Client: The site on this thioredoxin-dependent peroxiredoxin from Porticoccaceae features a tryptophan in a loop, and I have a 73-residue minibinder modelled against it.

The target is: MKVLSTFFASIVFASMNVLADSSTIAESSTGTSALTKGTTIPAVSMTSVNGDQVDLSNFSKTPTIAIFYRGGWCPYCNRHLSAIQGIKDELREMGYQIVAISPDKVDELKRTSEGQQLDYQLLSDSKGDAARAFGIAFDAAKEYKPKYGERVVGMLENASGETHHQLPVPSVFILKNGKVEYSYSNPDYTVRLSADELLEAAKANR

The starting binder is: DDDDDDLSDDDEAEIKKDVLQMLDFFRRFMKKDDNGKGNEEDAAAVFALMMGGDDAKFKKRYKLFMKLVKEHN

The two are predicted to dock like this:
């Protein structure tokens, strides 16, 4: 004679409100939503020119100016990085360190640093983790393939050494005391926060 | 009315620097087809991604870049 097994009451699983990291990317550069003042600095890892992993939340315990750019293949980006080089000593005197972040692989960072004669740190966000965490990543293949065709995809992959097609909207953040203290982001990649505007923002957030 | 020389010497130097950087990137990263024939379409697409906009400097950069791609490929 079979005994029916006792069926215990259904466990109601509470929906886990896993706050997915805001890692969904915008479909276009104008659809991004950069982190704003008061936001906690995300924990993200990037690669130094020496191949070492650098954790941005740990790195930014020192006041940090973080410059996100498209890559060393972008002349607008290179001019901006060179302009920042011209004011780096004044920023450092205020207590800031400077990092510039792009999806470029390490070899491209070295070319950019040498070519623009930069002596502040460049970090590789080749997988796009930092750009996504800062809310500035967009799907560049989706934005650019309709305009320019399939060839743009190959360029993006060759620059990063990865198979994704994400780019950051050019942005500048001031990171201090575990928080974003200043945020500039402009989907028009031909426009940058000027060196003078950055000096003003750095002074105001000292 | 077709005066391509309305730019200053500083603007001309900027244009040349931009084009040489873009050409260096293009040569390193863009796959050539077997006969080089796809290079012009690739160059136009890459240029558009690098240097969006439509000002007078854009047009001069584009002309010079495409000229150098044709001459060196």
């Amino acid at each position: 004679m079979k005994v029916l097994s006792t069926f215990f009451a259904s466990i109601v699983f509470a929906s886990m409100n896993v706050l997915a990291d805001s890692s969904t990317i915008a479909e276009s550069s104008t659809g991004t939503s950069a982190l704003t003042k008061g936001t906690t600095i995300p924990a993200v890892s990037m690669t130094s020119v020496n191949g070492d992993q650098v954790d941005l939340s740990n790195f930014s315990k020192t006041p940090t100016i973080a410059i996100f750019y498209r890559g060393g293949w972008c002349p607008y980006c290179n001019r901006h990085l060179s302009a920042i080089q011209g004011i780096k000593d004044e920023l450092r005197e205020m207590g800031y360190q400077i990092v510039a972040i792009s999806p470029d692989k390490v070899d491209e960072l070295k070319r950019t640093s040498e070519g623009q004669q930069l002596d502040y740190q460049l970090l590789s966000d080749s997988k796009g983790d930092a750009a996504r965490a800062f809310g500035i990543a967009f799907d560049a293949a989706k934005e650019y393939k309709p305009k320019y065709g399939e060839r743009v995809v190959g360029m993006l992959e060759n620059a990063s050494g990865e198979t994704h097609h994400q780019l950051p909207v050019p942005s500048v953040f001031i990171l201090k005391n575990g928080k974003v203290e200043y945020s500039y982001s402009n989907p028009d990649y031909t426009v940058r926060l000027s060196a003078d505007e950055l000096l003003e923002a750095a002074k105001a957030n000292r | 009315d077709d005066d391509d020389d309305d730019l200053s010497d500083d603007d001309e130097a900027e244009i040349k620097k931009d084009v040489l950087q873009m050409l260096d990137f293009f040569r390193r990263f863009m796959k050539k087809d077997d006969n080089g024939k796809g290079n012009e379409e690739d160059a136009a697409a890459v240029f558009a991604l690098m240097m969006g906009g439509d000002d007078a400097k854009f047009k001069k950069r584009y002309k010079l870049f495409m000229k150098l791609v044709k001459e060196h490929n």

Consultant: That tryptophan is target W73, met by binder F25, L49 and M50. Around it, binder E14 and D18 pair with target R79, and binder R28 with target E108. Every structure and every effect on binding here is a computational judgement, not a measurement.

Client: Each candidate mutates the incumbent, the best binder so far. Would D6→G with A48→M disrupt binding?

Consultant: No, predicted binding improves, and both mutations stay. Loop position 6 has no lasting target contact either way. In helix 2, M48 keeps alanine's contact with target Y148 and backbone hydrogen bond to target Y189. Methionine may cover Y148 better, though neither mutation is isolated.

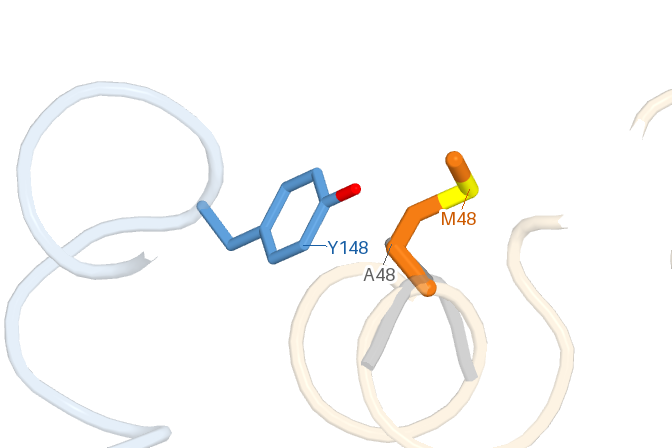
A48→M beside target Y148, with the old side chain gray, the new one orange and target residues blue. In every panel, a dashed line is a polar contact in that particular model; the text follows the consensus of the predictions, so the two can differ.

Client: Is M51→L likely to make the binder stickier?

Consultant: No, it is predicted to be less sticky, so M51 stays. This loop methionine rests on target P75 and Y76, whereas leucine here reaches only P75. Binder V46 also loses target M155.

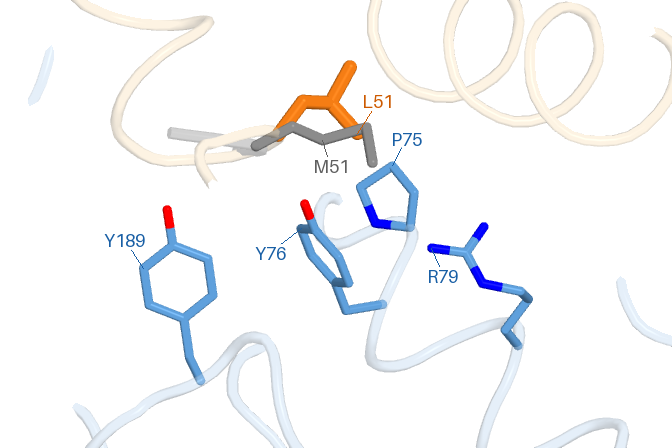
M51→L with target P75, Y76, R79 and Y189.

Client: How would you characterise Q21→K with M48→D?

Consultant: Unfavourable: modelled binding suffers, and neither is kept. In helix 1, lysine gives up glutamine's hydrogen bond to target N78. D48 gains a salt bridge to target K147 and a hydrogen bond to Y148, but binder L49 leaves target W73 and V152. The new polar contacts apparently cannot offset the losses.

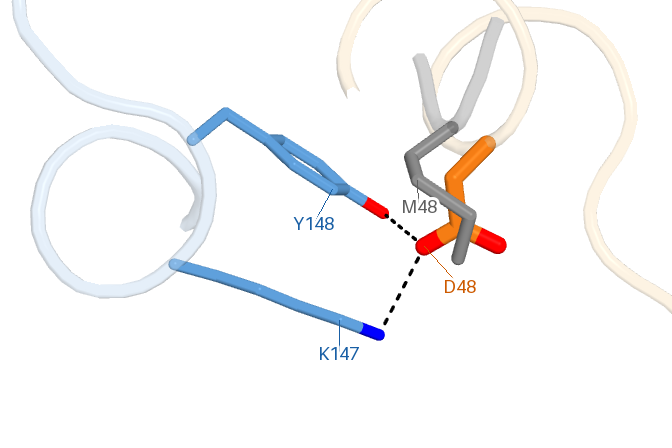
M48→D with target K147 and Y148.

Client: Does R28→Y with M48→E outperform the incumbent?

Consultant: No, it is predicted to do far worse and is dropped. It removes helix 1's salt bridge to target E108 and puts a charge where methionine lies against target Y148. No reliable pose emerges, so the new contacts are unknown.

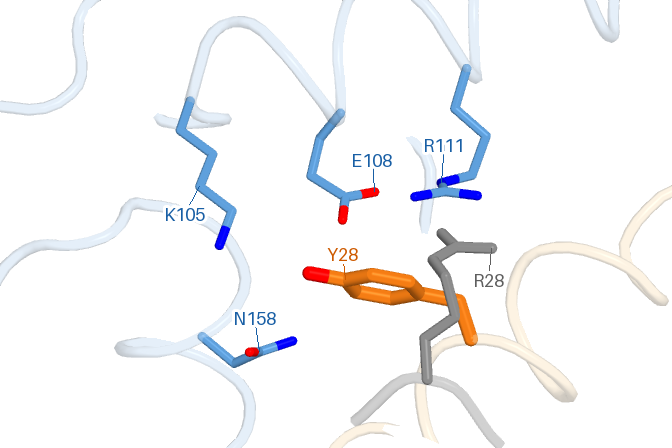
R28→Y with target K105, E108, R111 and N158.

Client: Would A45→N disrupt binding?

Consultant: No, it enhances computed binding and joins the incumbent. Alanine in helix 2 touches only target Y148; asparagine adds a hydrogen bond to that residue's backbone and reaches target V152. Binder F25 also gains target M155 and A159. Fuller packing may explain the benefit.

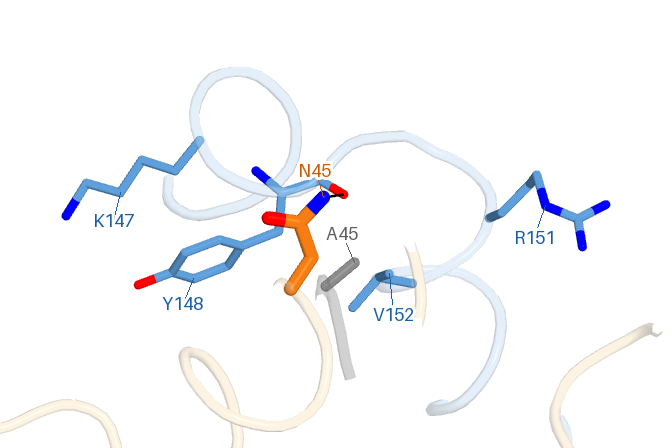
A45→N with target K147, Y148, R151 and V152.

Client: Is D33→N likely to make it stickier?

Consultant: No, expected binding is about the same, so D33 stays. This loop aspartate has no stable target contact, and asparagine only grazes target R151 and N158.

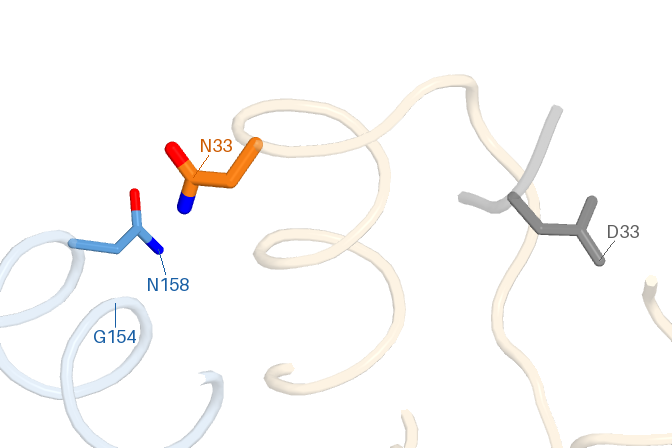
D33→N near target G154 and N158, with the old binder laid onto the new pose.

Client: What is the effect of M51→L now that N45 is present?

Consultant: Unfavourable: predicted binding suffers, and methionine remains. This time leucine keeps both target P75 and Y76, so losing Y76 cannot be the general explanation. Perhaps a flexible, unbranched chain fits that surface better.

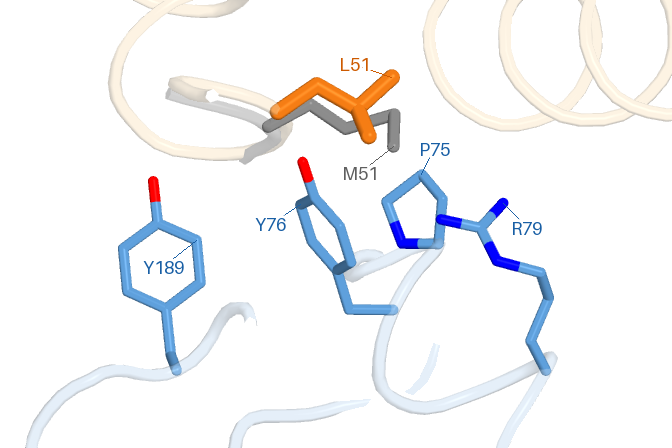
M51→L beside target P75, Y76, R79 and Y189.

Client: Is it fair to say G38→F outperforms the incumbent?

Consultant: No, computed performance is on par, and it is not adopted. Neither residue engages the target from this spot in helix 2.

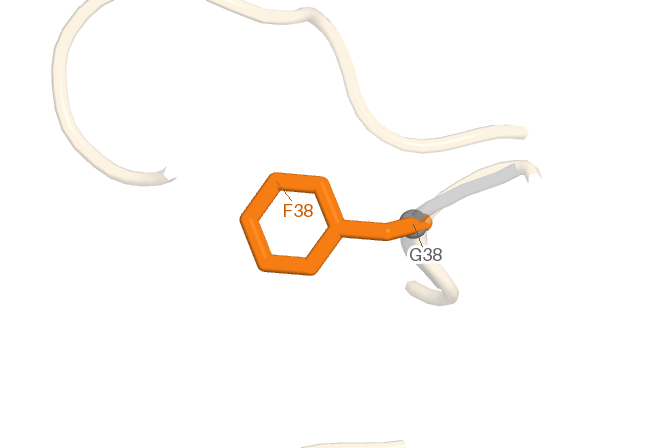
G38→F, with no target residue close enough to draw.

Client: Would M22→L disrupt binding?

Consultant: Yes, predicted binding weakens, so M22 stays. From helix 1, methionine sits against target P75. Leucine loses that contact and merely brushes target W73, plausibly because its reach is shorter.

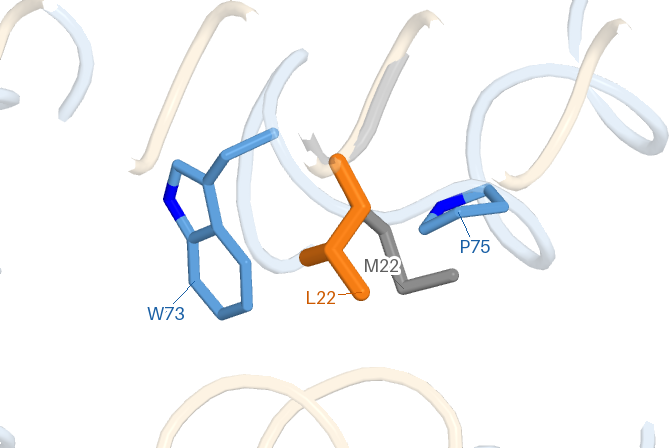
M22→L with target W73 and P75.

Client: Is N35→D with M51→L likely to be stickier?

Consultant: No, it is modelled as less sticky and set aside. Loop position 35 stays off the target. L51 retains target P75 and Y76, but binder M22 loses P75. The result matches those for M51→L alone.

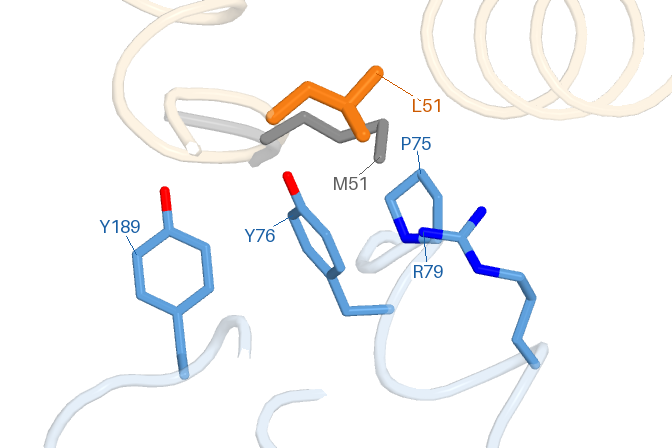
M51→L near target P75, Y76, R79 and Y189.

Client: Characterise the effect of F25→L with M50→R.

Consultant: Strongly unfavourable: predicted binding falls sharply, and the incumbent stands. F25 in helix 1 and M50 in helix 2 both lie against target W73 and M155. Shrinking one and charging the other may spoil that hydrophobic cluster, but the candidate's pose is too uncertain to tell.

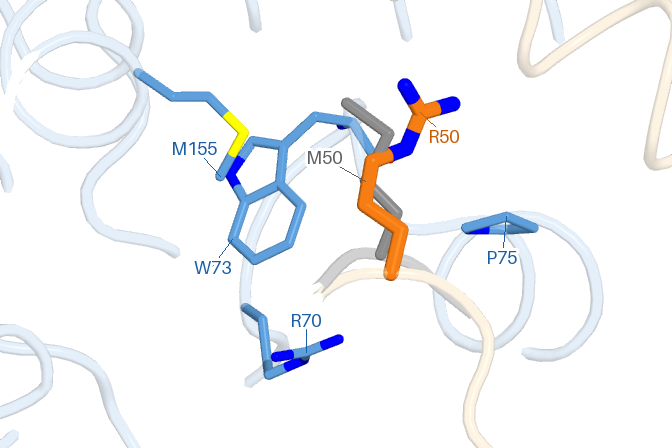
M50→R with target R70, W73, P75 and M155.

Client: Does D55→N outperform the incumbent?

Consultant: No, it underperforms in the prediction, so D55 stays. Either loop residue only skims target Y76. A negative charge is lost, but the contacts do not explain the decline.

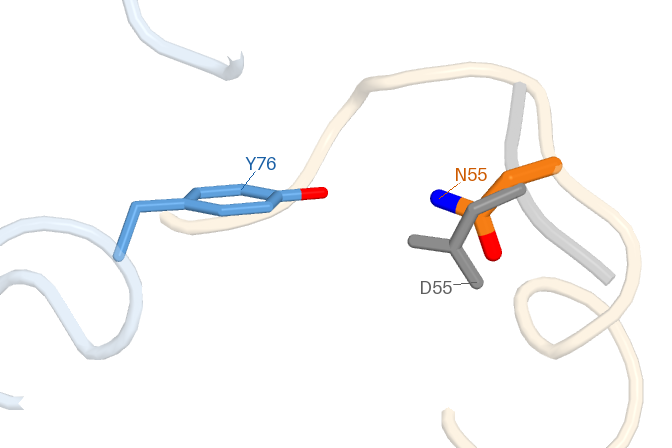
D55→N beside target Y76.

Client: Would E14→R with R28→Y disrupt binding?

Consultant: Yes, severe disruption is predicted, and both are discarded. These helix 1 mutations remove the partners of target R79 and E108, and R14 might repel R79. That is inference, since the candidate cannot be placed with confidence.

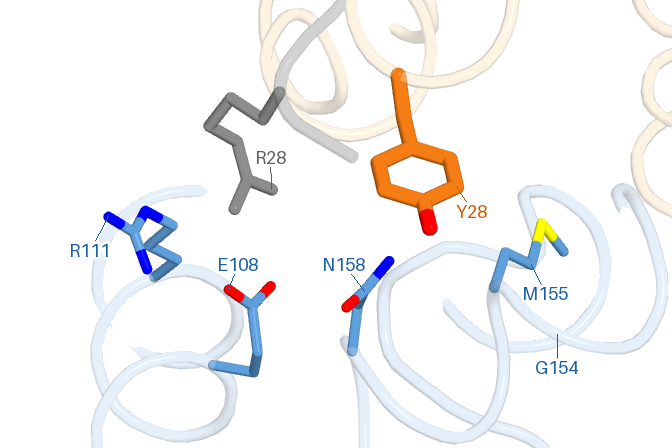
R28→Y near target E108, R111 and N158, with the variant laid onto the earlier design's pose.

Client: Is F29→V with V46→A likely to make it stickier?

Consultant: Yes, it is predicted to be stickier and becomes the incumbent. In helix 1, V29 trades target E108 for M155 and still touches N158, though without the backbone hydrogen bond. In helix 2, A46 keeps target M155 and releases V152, which binder D42 picks up. Smaller side chains may let the helices settle around M155, but neither mutation can be credited alone.

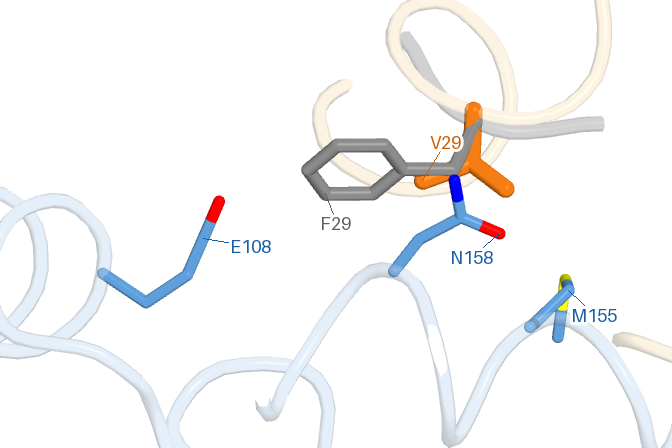
F29→V with target E108, M155 and N158.

Client: How would you describe D18→E with M51→L?

Consultant: Unfavourable: computed binding suffers, and neither carries forward. E18 in helix 1 preserves the contacts with target P75 and R79. L51 adds a backbone hydrogen bond to target Y76, but binder Q21 loses target N78. Since M51→L fares worse alone, E18 need not be at fault.

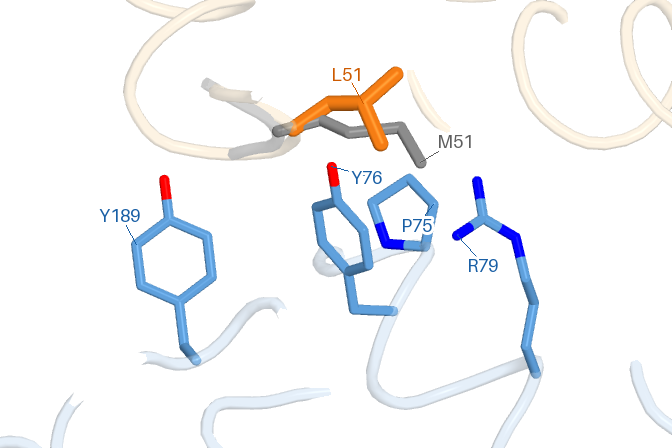
M51→L alongside target P75, Y76, R79 and Y189.

Client: Does D18→L with M48→Y beat the incumbent?

Consultant: No, it is predicted to fall far short and is rejected. L18 still touches target P75 but cannot form the salt bridge to R79, while Y48 keeps methionine's contacts. The lost charge pair is a plausible cause, though tyrosine's bulk could contribute.

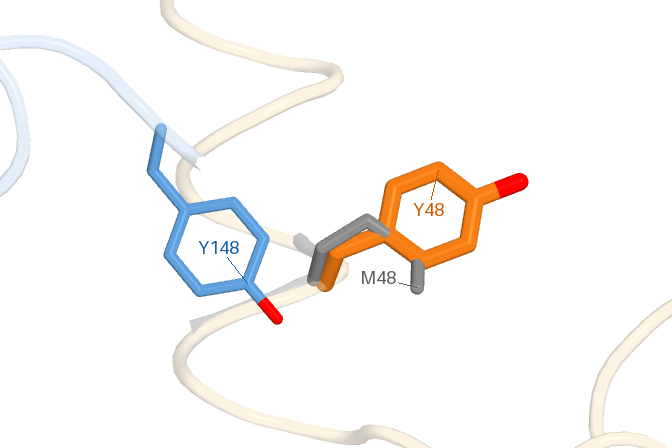
M48→Y beside target Y148.

Client: Would L23→F with N45→D disrupt binding?

Consultant: No, modelled binding looks undisturbed, and the incumbent is retained. Position 23 in helix 1 stays clear of the target. D45 loses the hydrogen bond but still meets target Y148 and V152, suggesting that packing matters more there.

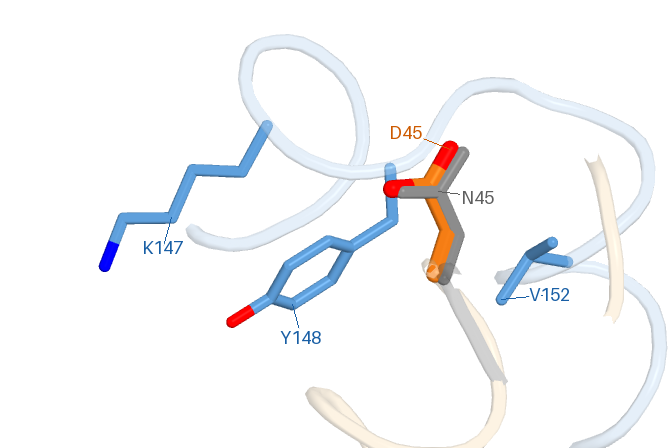
N45→D with target K147, Y148 and V152.

Client: Is M30→D with M51→F likely to be stickier?

Consultant: No, it is expected to be far less sticky, so both methionines stay. M30 in helix 1 leans on target R151 and M155, whereas aspartate hardly reaches R151. F51 keeps target P75 and Y76. Lost hydrophobic contact, an ill-fitting ring or both could be responsible.

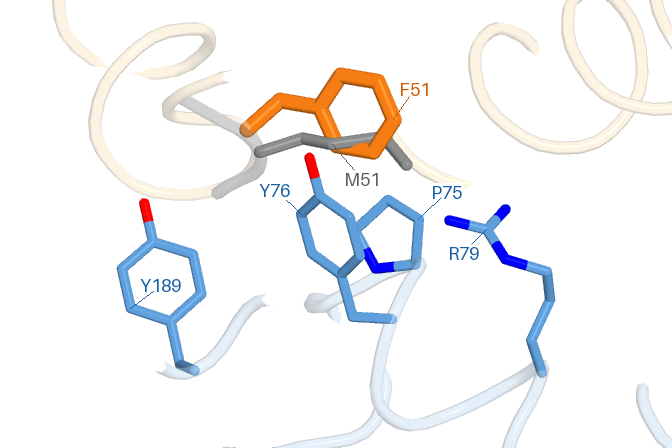
M51→F with target P75, Y76, R79 and Y189.

Client: Which design comes out best overall?

Consultant: The one carrying D6→G, F29→V, A45→N, V46→A and A48→M. Its predicted binding is far better than the starting binder's, and its interface is modelled with confidence.

Its sequence is: DDDDDGLSDDDEAEIKKDVLQMLDFFRRVMKKDDNGKGNEEDAANAFMLMMGGDDAKFKKRYKLFMKLVKEHN

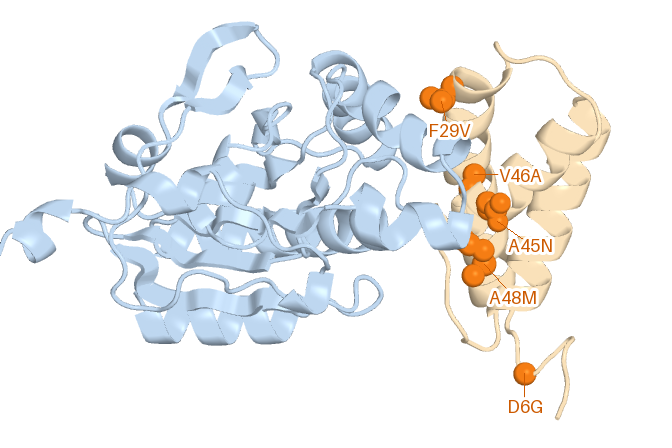
The final complex, with the target pale blue, the binder pale orange and side chains that differ from the start as orange spheres.

Client: So what does this target want from a binder?

Consultant: The predictions favour a hydrophobic centre: binder F25 and M50 on target W73, and flexible methionines at binder 22 and 51 on target P75, with M51 also covering Y76. Around target M155, they favour the smaller V29 and A46 together, beside M30. Along target Y148 and V152, they favour asparagine or a similarly sized residue at binder 45, with M48 and L49 nearby. The binder backbone from 48 to 52 supplies hydrogen bonds to target R70 and Y189.

At the rim, the favoured designs keep complementary partners: binder E14 and D18 for target R79, binder D42 for target R151, binder R28 for target E108, and binder Q21 for target N78.

The predictions argue against leucine at binder 22 or 51 and asparagine at 55. They also disfavour removing the salt bridges to target R79 and E108, or putting charge at binder 30, 48 or 50, although that evidence comes only from paired mutations.